A binder for this site on a bacterial PIN domain-containing protein faces a mixed surface, where leucines and valines lie among lysines and glutamates. Covering nonpolar side chains is generally favorable, but stripping water from the neighboring charges is costly unless they find new partners.

The target sequence is: MLRLVLDTNVVLDLFHWGNIDAVPIMAALEAGQIQCFADLRTLDELQRVLTYPQLKLTPEMISERYARYSSLIQVVPEGEAPPLPRCKDRDDQKFLELSARSKAHVLVSKDKALLKLKGRTTLEFQIVLPAVASKLIREKNL

The starting binder is an antibody Fv: VH: QVQLQESGPGLVKPSQTLSLTCSFSGFSLSTSGYEVGWIRQPSGKGLEWLAHISWDDDKTYNPSLKSRLTISKDTSKNQVSLKITSVTAADTAVYFCARSDDSLSFYDSWGQGTLVTVSS VL: DIQMTQSTSSLSASVGDRVTITCRASQSIGFFLNWYQQKPGKAVKLLIYWASLLQSGVPSRFSGSGSGTDYTLTISSLQQEDFATYFCQQGRTDAWTFGQGTKLEIK

Structure prediction before any mutation:
């Protein structure tokens, strides 16, 4: 079963009907066909980001989206991560650590700083764009 | 449908330069996030990775052969080329090209291969 | 460089047999291990990617397992069309490497 970690911007895309690259991800999550992992730090970031004025979400929408996402993911306990390359954006380091601790196959991200780390010898997961993750999901369900 | 096809000279004399071309269809190297690689197989032996080139012109070479290898692309023609300088009998092999997504770590489509023989 | 070793170069089996092919990495590669099938005159075919994930269009009798340094490809019930050479490949590093291959022959 495919094992994923989603960065916060990809999680936000799950709730936008026009995001063609996120549609298969959300469908597979709701169908229980893939595993998605989060931890306290990534969930705290999501909760904070959902409040950003640019998103123009009502309190009801924020609560519903957080609860829906939280019901679809598996929470990973805090713990020590293996040695990892440093991400230029320090706020993104938690996604590398979660991906390692959860033994994810892929970290799904649109962040250029994270994507530049792909293929590094210390990573035991791939860092992929949402379109690549959606392609893998479609191919596995055949 | 993704297809790749290798072409080469068939026969090359020792010390010359071997030139190979991979022509492909069903994807592009201009904006697609793909890369094309070259792999060879001497008769009765295993596969040896040679090089790959990505859509953004990032190039990686087998370290043991790097001084002799040059990979390039022509995205308008959907072609990738490999040159191997100063060939010897050890370069006799079937040569394959193959596609990967540059964020993934496997070849999902391969050509049929082309035999190149280095003989005096 | 990460070396990939398939200790068995040739394996004989009959149709209907359960077959296991092994591959070992010289250092940990996590799940970055892929399996390919090669038949004479045909393009090489991806079977299993990332140790255990089945490529689209590959029969479910093929499966992969392993992590770290030791990996296996299993064919649960061998078919006539499965007689071929099988290669493992590591994708952990920028310089990809292949195992020497295991030829599966009819007994």
């Amino acid at each position: 079963m495919l094992r994923l970690v989603l960065d916060t911007n990809v999680v936000l895309d799950l709730f936008h009907w026009g995001n063609i690259d996120a549609v298969p991800i959300m469908a597979a999550l709701e169908a229980g066909q893939i595993q998605c992992f989060a931890d306290l730090r990534t969930l705290d970031e999501l909760q904070r980001v959902l409040t950003y004025p640019q998103l123009k979400l009502t309190p009801e929408m924020i609560s519903e989206r957080y609860a829906r996402y939280s019901s679809l993911i598996q929470v990973v306990p805090e713990g020590e991560a293996p040695p990892l390359p440093r991400c230029k954006d320090r706020d993104d380091q938690k996604f590398l650590e979660l991906s390692a601790r959860s033994k994810a196959h892929v970290l799904v991200s649109k962040d250029k700083a994270l994507l530049k780390l792909k293929g590094r010898t210390t990573l035991e997961f791939q860092i992929v764009l949402p379109a690549v993750a959606s392609k893998l999901i479609r191919e596995k369900n055949l | 449908q993704v297809q790749l096809q290798e072409s080469g000279p068939g026969l090359v004399k020792p010390s010359q330069t071997l030139s190979l071309t991979c022509s492909f269809s069903g994807f592009s190297l201009s904006t697609s996030g793909y890369e094309v690689g070259w792999i060879r197989q001497p008769s009765g032996k295993g596969l040896e990775w040679l090089a790959h080139i990505s859509w953004d012109d990032d190039k990686t070479y087998n370290p043991s052969l790097k001084s002799r290898l040059t990979i390039s692309k022509d995205t308008s023609k959907n072609q990738v080329s490999l040159k191997i300088t100063s060939v010897t009998a050890a370069d006799t092999a079937v040569y394959f090209c193959a596609r990967s997504d540059d964020s993934l770590s496997f070849y999902d489509s391969w050509g049929q291969g082309t035999l190149v023989t280095v003989s005096s | 460089d990460i070396q990939m070793t398939q200790s068995t170069s040739s394996l004989s089996a009959s149709v209907g047999d359960r077959v296991t092919i092994t591959c070992r990495a010289s250092q940990s590669i996590g799940f970055f291990l892929n399996w390919y099938q090669q038949k004479p005159g045909k393009a090489v075919k991806l079977l299993i990617y990332w140790a255990s994930l089945l490529q689209s269009g590959v029969p479910s009798r093929f499966s992969g397992s392993g992590s770290g340094t030791d990996y296996t490809l299993t064919i649960s019930s061998l078919q006539q069309e499965d007689f071929a050479t099988y290669f493992c490949q590591q994708g952990r590093t920028d310089a990809w490497t292949f195992g020497q291959g295991t030829k599966l022959e009819i007994k």

Residues are numbered sequentially along each chain, without an antibody numbering scheme. All structures, and the effect of every change, come from computational prediction rather than measurement.

Heavy-chain L104M, in CDR-H3, is predicted to destabilize the starting complex. The leucine rests against target Val132 and Leu136, while the methionine mutant cannot be placed reliably. A branched side chain may suit this nonpolar helix face better than a longer, more flexible one.

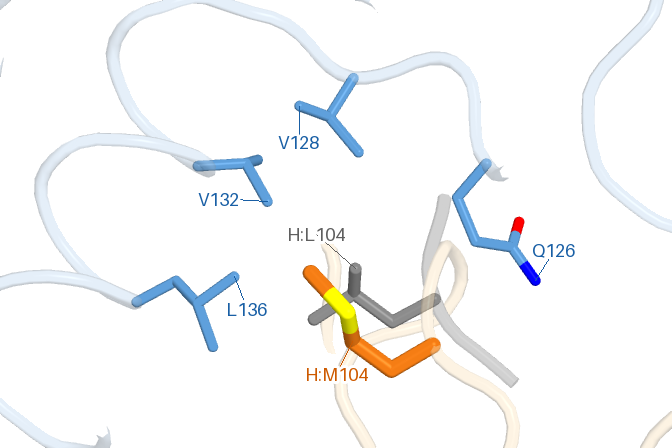
Heavy-chain L104M near target Gln126, Val128, Val132 and Leu136, with the old side chain gray, the new one orange and target residues blue. Throughout, dashed lines are the polar contacts of just the one model drawn; the text goes by what most predictions agree on, which may be fewer bonds.

Heavy-chain S103G leaves predicted binding about the same and is not kept. The serine lies against target Val128, whereas glycine makes a backbone hydrogen bond to target Gln126. Elsewhere, contacts form with target Lys140 and one with target Glu139 disappears, so the exchanges may cancel.

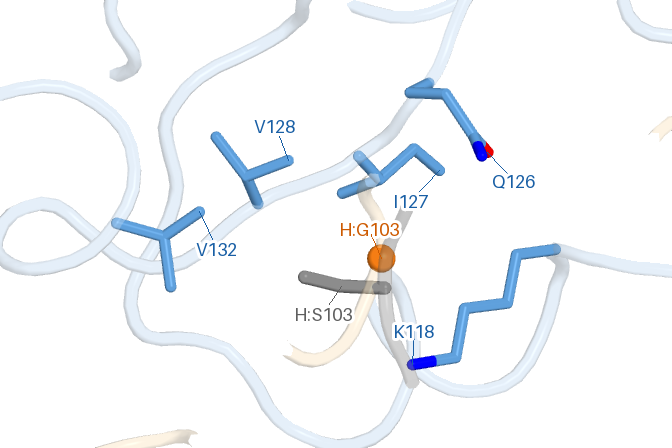
Heavy-chain S103G with target Gln126, Val128 and their neighbors.

Heavy-chain D102Y is expected to give a weaker binder. The aspartate forms a salt bridge with target Lys118, which a bulky, neutral tyrosine cannot replace. That is a plausible cause, although the mutant has no dependable bound structure to inspect.

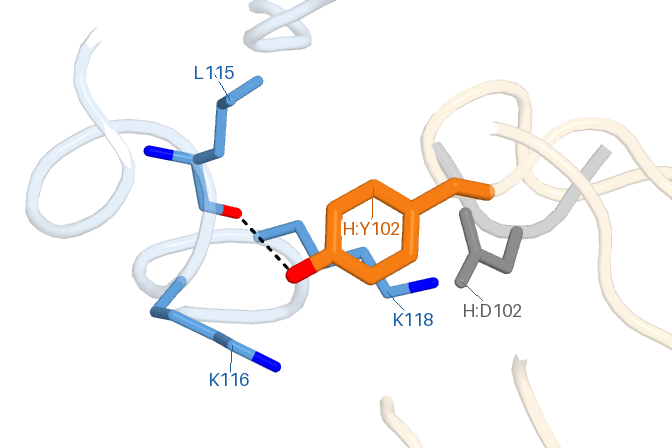
Heavy-chain D102Y beside target Leu115, Lys116 and Lys118.

Light-chain F31W, in CDR-L1, is a predicted loss. Phenylalanine fits against target Ala104, His105 and Glu124, but with tryptophan the binding arrangement becomes uncertain. The double ring may be too large for this spot.

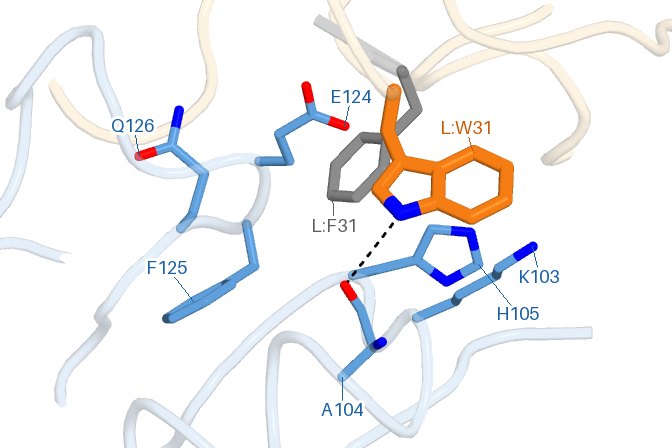
Light-chain F31W near target Ala104, His105 and Glu124.

Light-chain R92K, in CDR-L3, is predicted to stabilize the complex, and this mutant replaces the starting design as the running best. Like arginine, lysine hydrogen-bonds to the backbone of target Thr121 and Leu123 and pairs with target Glu124. It also settles against target Thr121, suggesting that its smaller charged tip fits this loop more closely.

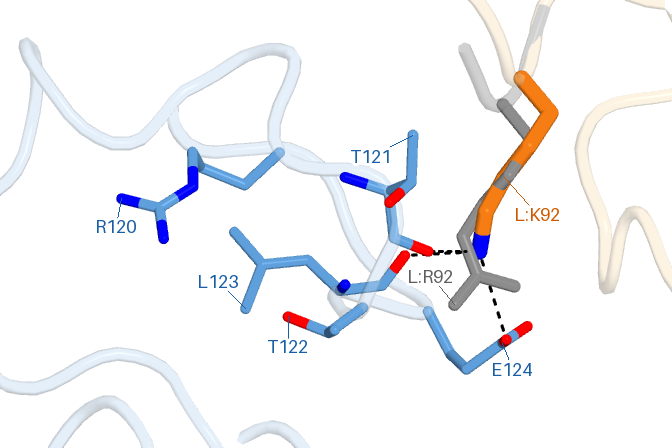
Light-chain R92K along the target loop from Arg120 to Glu124.

Adding heavy-chain D101Y, in CDR-H3, brings a large predicted gain and is carried forward. In the previous running best, the aspartate touches target Val132 and forms a salt bridge with target Lys135. Tyrosine instead lies along target Lys135, Leu136, Glu139 and Lys140, and hydrogen-bonds to that glutamate. Lysine and glutamate have nonpolar stems, so a ring with a polar tip probably suits both aspects of this helix.

Around it, heavy-chain Tyr34 and Arg99 gain a hydrogen bond and a salt bridge, respectively, to target Glu139, and heavy-chain Ser32 gains a backbone hydrogen bond to target Lys135. Light-chain Trp50 loses touch with target Gln126, as does light-chain Leu53 with target His105.

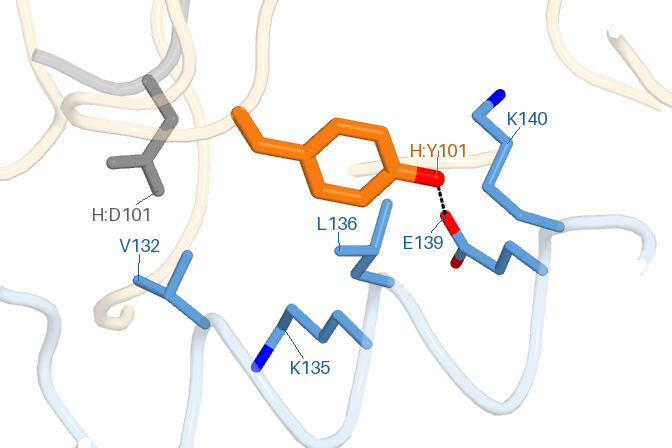
Heavy-chain D101Y with target Val132, Lys135, Leu136, Glu139 and Lys140.

Light-chain S56L, in CDR-L2, makes no appreciable difference to predicted stability, so the running best stands. Serine only grazes target Glu139 and Asn141. Leucine makes fuller contact with the asparagine, but a polar partner at the rim probably offers it little reward.

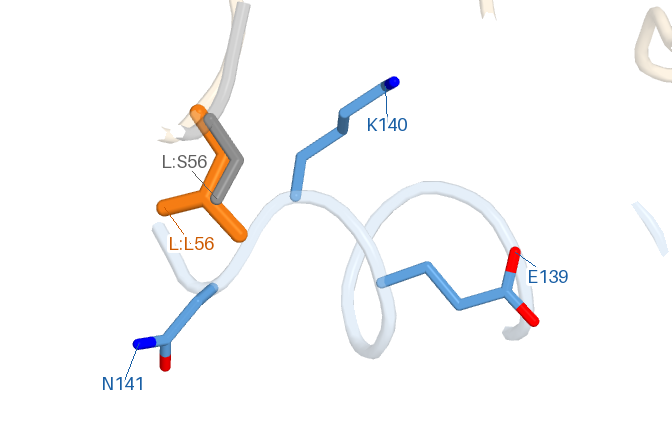
Light-chain S56L near target Glu139, Lys140 and Asn141.

Light-chain S56T is about as likely to bind as the running best, by the model, and is set aside. Threonine retains a hydroxyl and adds a methyl group, yet merely brushes target Glu139, Lys140 and Asn141.

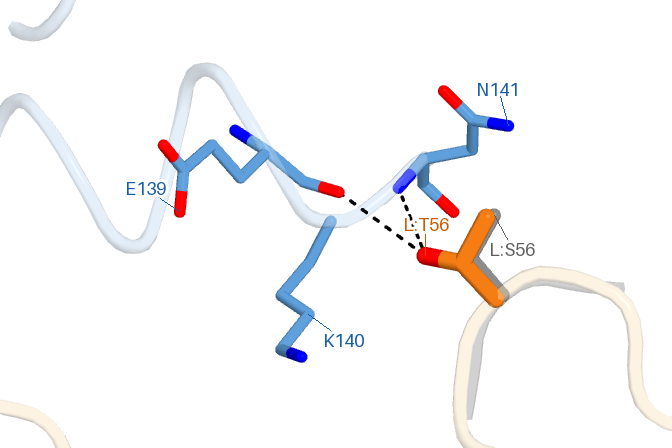
Light-chain S56T near target Glu139, Lys140 and Asn141.

Heavy-chain R99Y, in CDR-H3, is predicted to destabilize the complex greatly. Arginine pairs with target Glu139, despite sitting near the positive target Lys140, while tyrosine finds no lasting target contact. Heavy-chain Tyr34 also loses its hold on target Lys135 and Glu139, and heavy-chain Tyr101 leaves target Leu136. New contacts elsewhere do not compensate, which suggests that the salt bridge helps position both tyrosines.

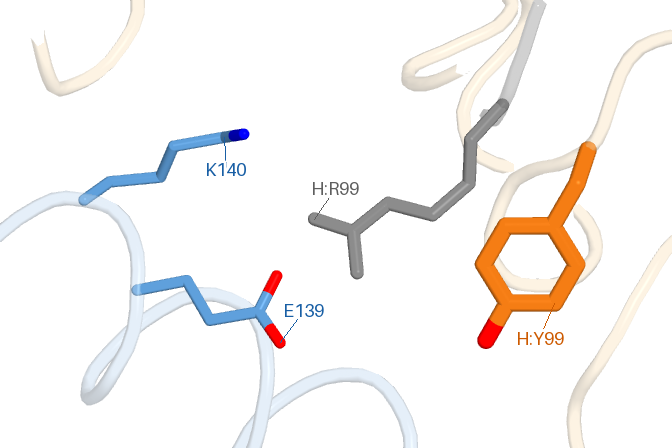
Heavy-chain R99Y beside target Glu139 and Lys140.

With light-chain F31N, the antibody is expected to be a weaker binder. The ring's contacts with target His105, Glu124 and Phe125 give way to a hydrogen bond to that glutamate's backbone. Light-chain Ser28 gains a hydrogen bond to the same residue, but light-chain Lys92 loses its salt bridge to it. Since tryptophan also fares worse, this position seems to prefer a ring of phenylalanine's size.

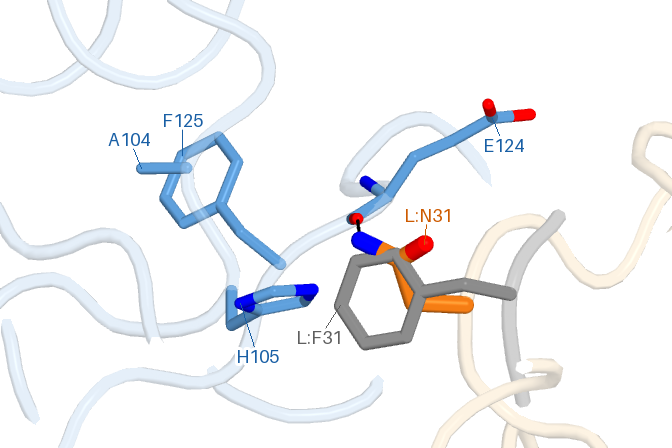
Light-chain F31N with target Ala104, His105, Glu124 and Phe125.

Heavy-chain S32Y, in CDR-H1, produces a large predicted loss. Serine's backbone hydrogen bond to target Lys135 is traded for contact with target Leu129. Heavy-chain Tyr34 and Tyr101 both lose their hydrogen bonds to target Glu139, and heavy-chain Arg99 ends up near the like charge of target Lys135. The added bulk appears to shift the heavy chain along the helix.

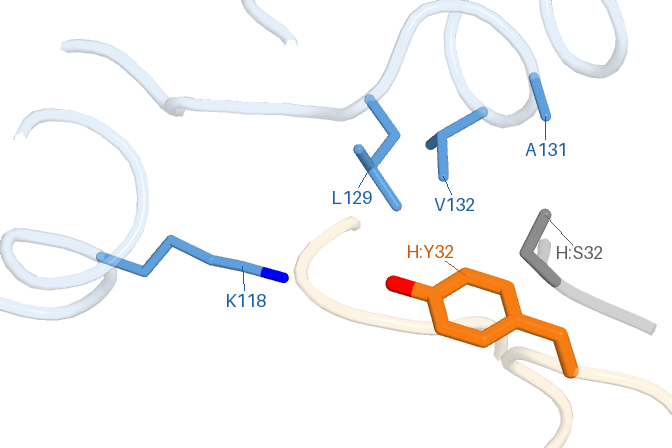
Heavy-chain S32Y near target Lys118, Leu129, Ala131 and Val132.

Light-chain S56R is essentially neutral in the prediction and is not adopted. Arginine reaches further than serine but only skims the target from Glu139 to Leu142. Nonpolar, small polar and charged replacements all behave alike here, as one would expect of a peripheral position.

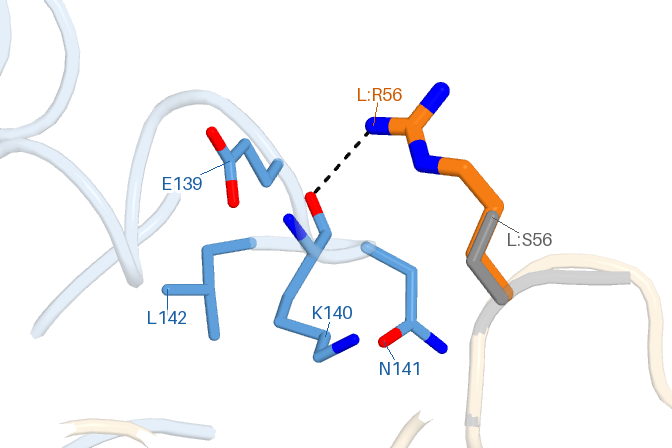
Light-chain S56R with target Glu139, Lys140, Asn141 and Leu142.

Heavy-chain S32W makes the antibody much less likely to bind, by the model. Tryptophan meets target Leu129 and Ala131 in place of the backbone bond to target Lys135, and the salt bridge between light-chain Lys92 and target Glu124 is lost. As with tyrosine, the new nonpolar contact seems not to repay the disturbance caused by a large ring.

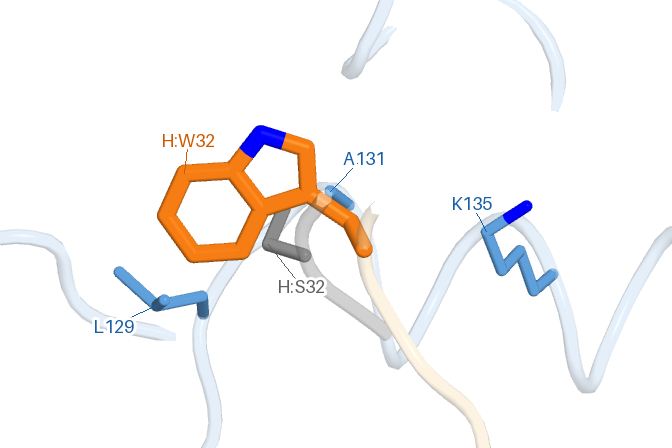
Heavy-chain S32W beside target Leu129, Ala131 and Lys135.

Heavy-chain E35G, in CDR-H1, is expected to yield a stronger binder and joins the running best. Neither glutamate nor glycine makes steady contact with the target, so direct contacts do not explain the gain. Elsewhere, heavy-chain Trp55 reaches target Leu129, and heavy-chain Asp102 reaches target Val132. Heavy-chain Leu104 leaves target Val132 and Leu136 and picks up target Gln126, while heavy-chain Ser103 loses a hydrogen bond to target Lys118. Removing the glutamate side chain may let the loops settle differently.

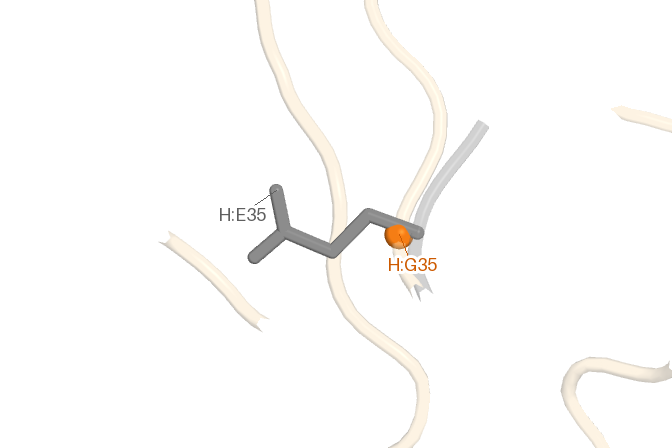
Heavy-chain E35G, with no target residue close enough to be drawn.

Heavy-chain Y101E is predicted to destabilize the complex severely. Tyrosine spans target Lys135, Leu136, Glu139 and Lys140, whereas the mutant yields no trustworthy bound arrangement. Glutamate lacks the ring's broad surface and might also repel target Glu139.

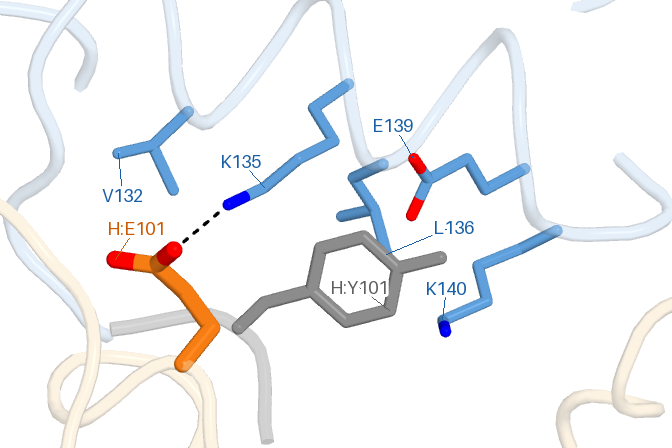
Heavy-chain Y101E with target Lys135, Leu136, Glu139 and Lys140.

Heavy-chain Y101Q is expected to be a far weaker binder, and its placement is similarly unresolved. Glutamine is neutral and can hydrogen-bond, so charge repulsion cannot explain both results. The missing aromatic ring is the likelier common cause.

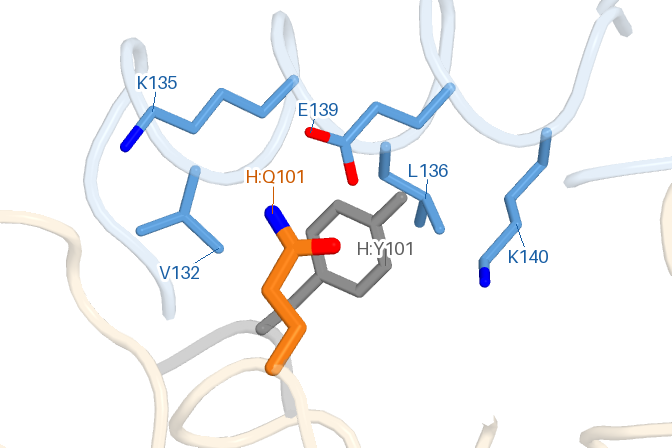
Heavy-chain Y101Q with target Lys135, Leu136, Glu139 and Lys140.

Light-chain W50H, in CDR-L2, gives a large predicted loss. Tryptophan covers target Leu2, His105, Val106 and Leu136, and the smaller, more polar histidine retains only target His105. Heavy-chain Asp108 is no longer close to the like charge of target Glu139, but that relief is apparently outweighed by the lost nonpolar contact.

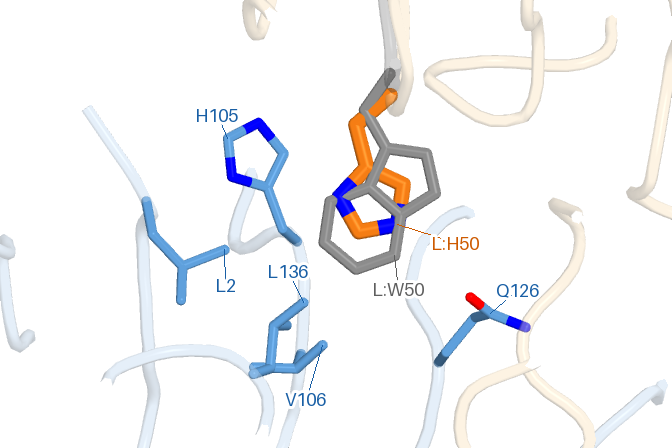
Light-chain W50H near target Leu2, His105, Val106 and Leu136.

The best design overall combines light-chain R92K with heavy-chain E35G/D101Y and is expected to be a much stronger binder than the starting antibody, with a confidently modelled interface.

Its sequence is: VH: QVQLQESGPGLVKPSQTLSLTCSFSGFSLSTSGYGVGWIRQPSGKGLEWLAHISWDDDKTYNPSLKSRLTISKDTSKNQVSLKITSVTAADTAVYFCARSYDSLSFYDSWGQGTLVTVSS VL: DIQMTQSTSSLSASVGDRVTITCRASQSIGFFLNWYQQKPGKAVKLLIYWASLLQSGVPSRFSGSGSGTDYTLTISSLQQEDFATYFCQQGKTDAWTFGQGTKLEIK

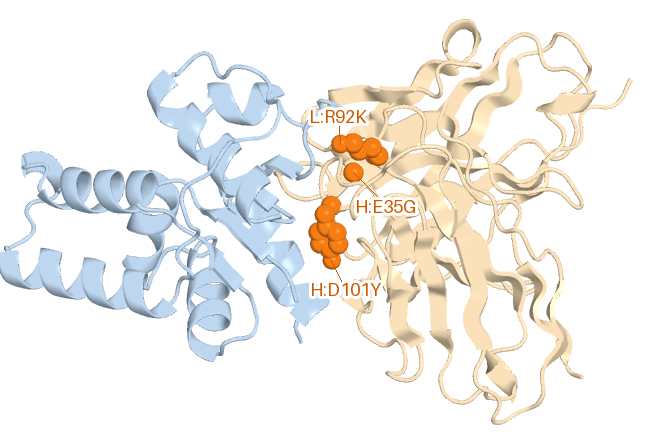
The whole final complex, with the target pale blue, the binder pale orange and side chains that differ from the start shown as orange spheres.

For this target, the predictions favor well-fitted aromatic rings supported by specific polar partners. On the target helix from Lys135 to Lys140, they favor tyrosine at heavy-chain 101, with heavy-chain Arg99 and Tyr34 also engaging target Glu139. Light-chain 50 is best served by tryptophan over target Leu2, Val106 and Leu136, and light-chain 31 by phenylalanine beside target His105. Around these, the preferred residues are aspartate at heavy-chain 102 for target Lys118, leucine at heavy-chain 104, and lysine at light-chain 92 for the backbone of target Thr121 and Leu123. Glycine is favored over glutamate at heavy-chain 35, probably for indirect reasons.

The predictions argue against replacing those key rings with smaller polar side chains, trading the salt bridges at heavy-chain 99 or 102 for tyrosine, and putting a large ring in place of heavy-chain Ser32. Light-chain 56 tolerates varied chemistry, but none of the replacements tried there offers a predicted gain.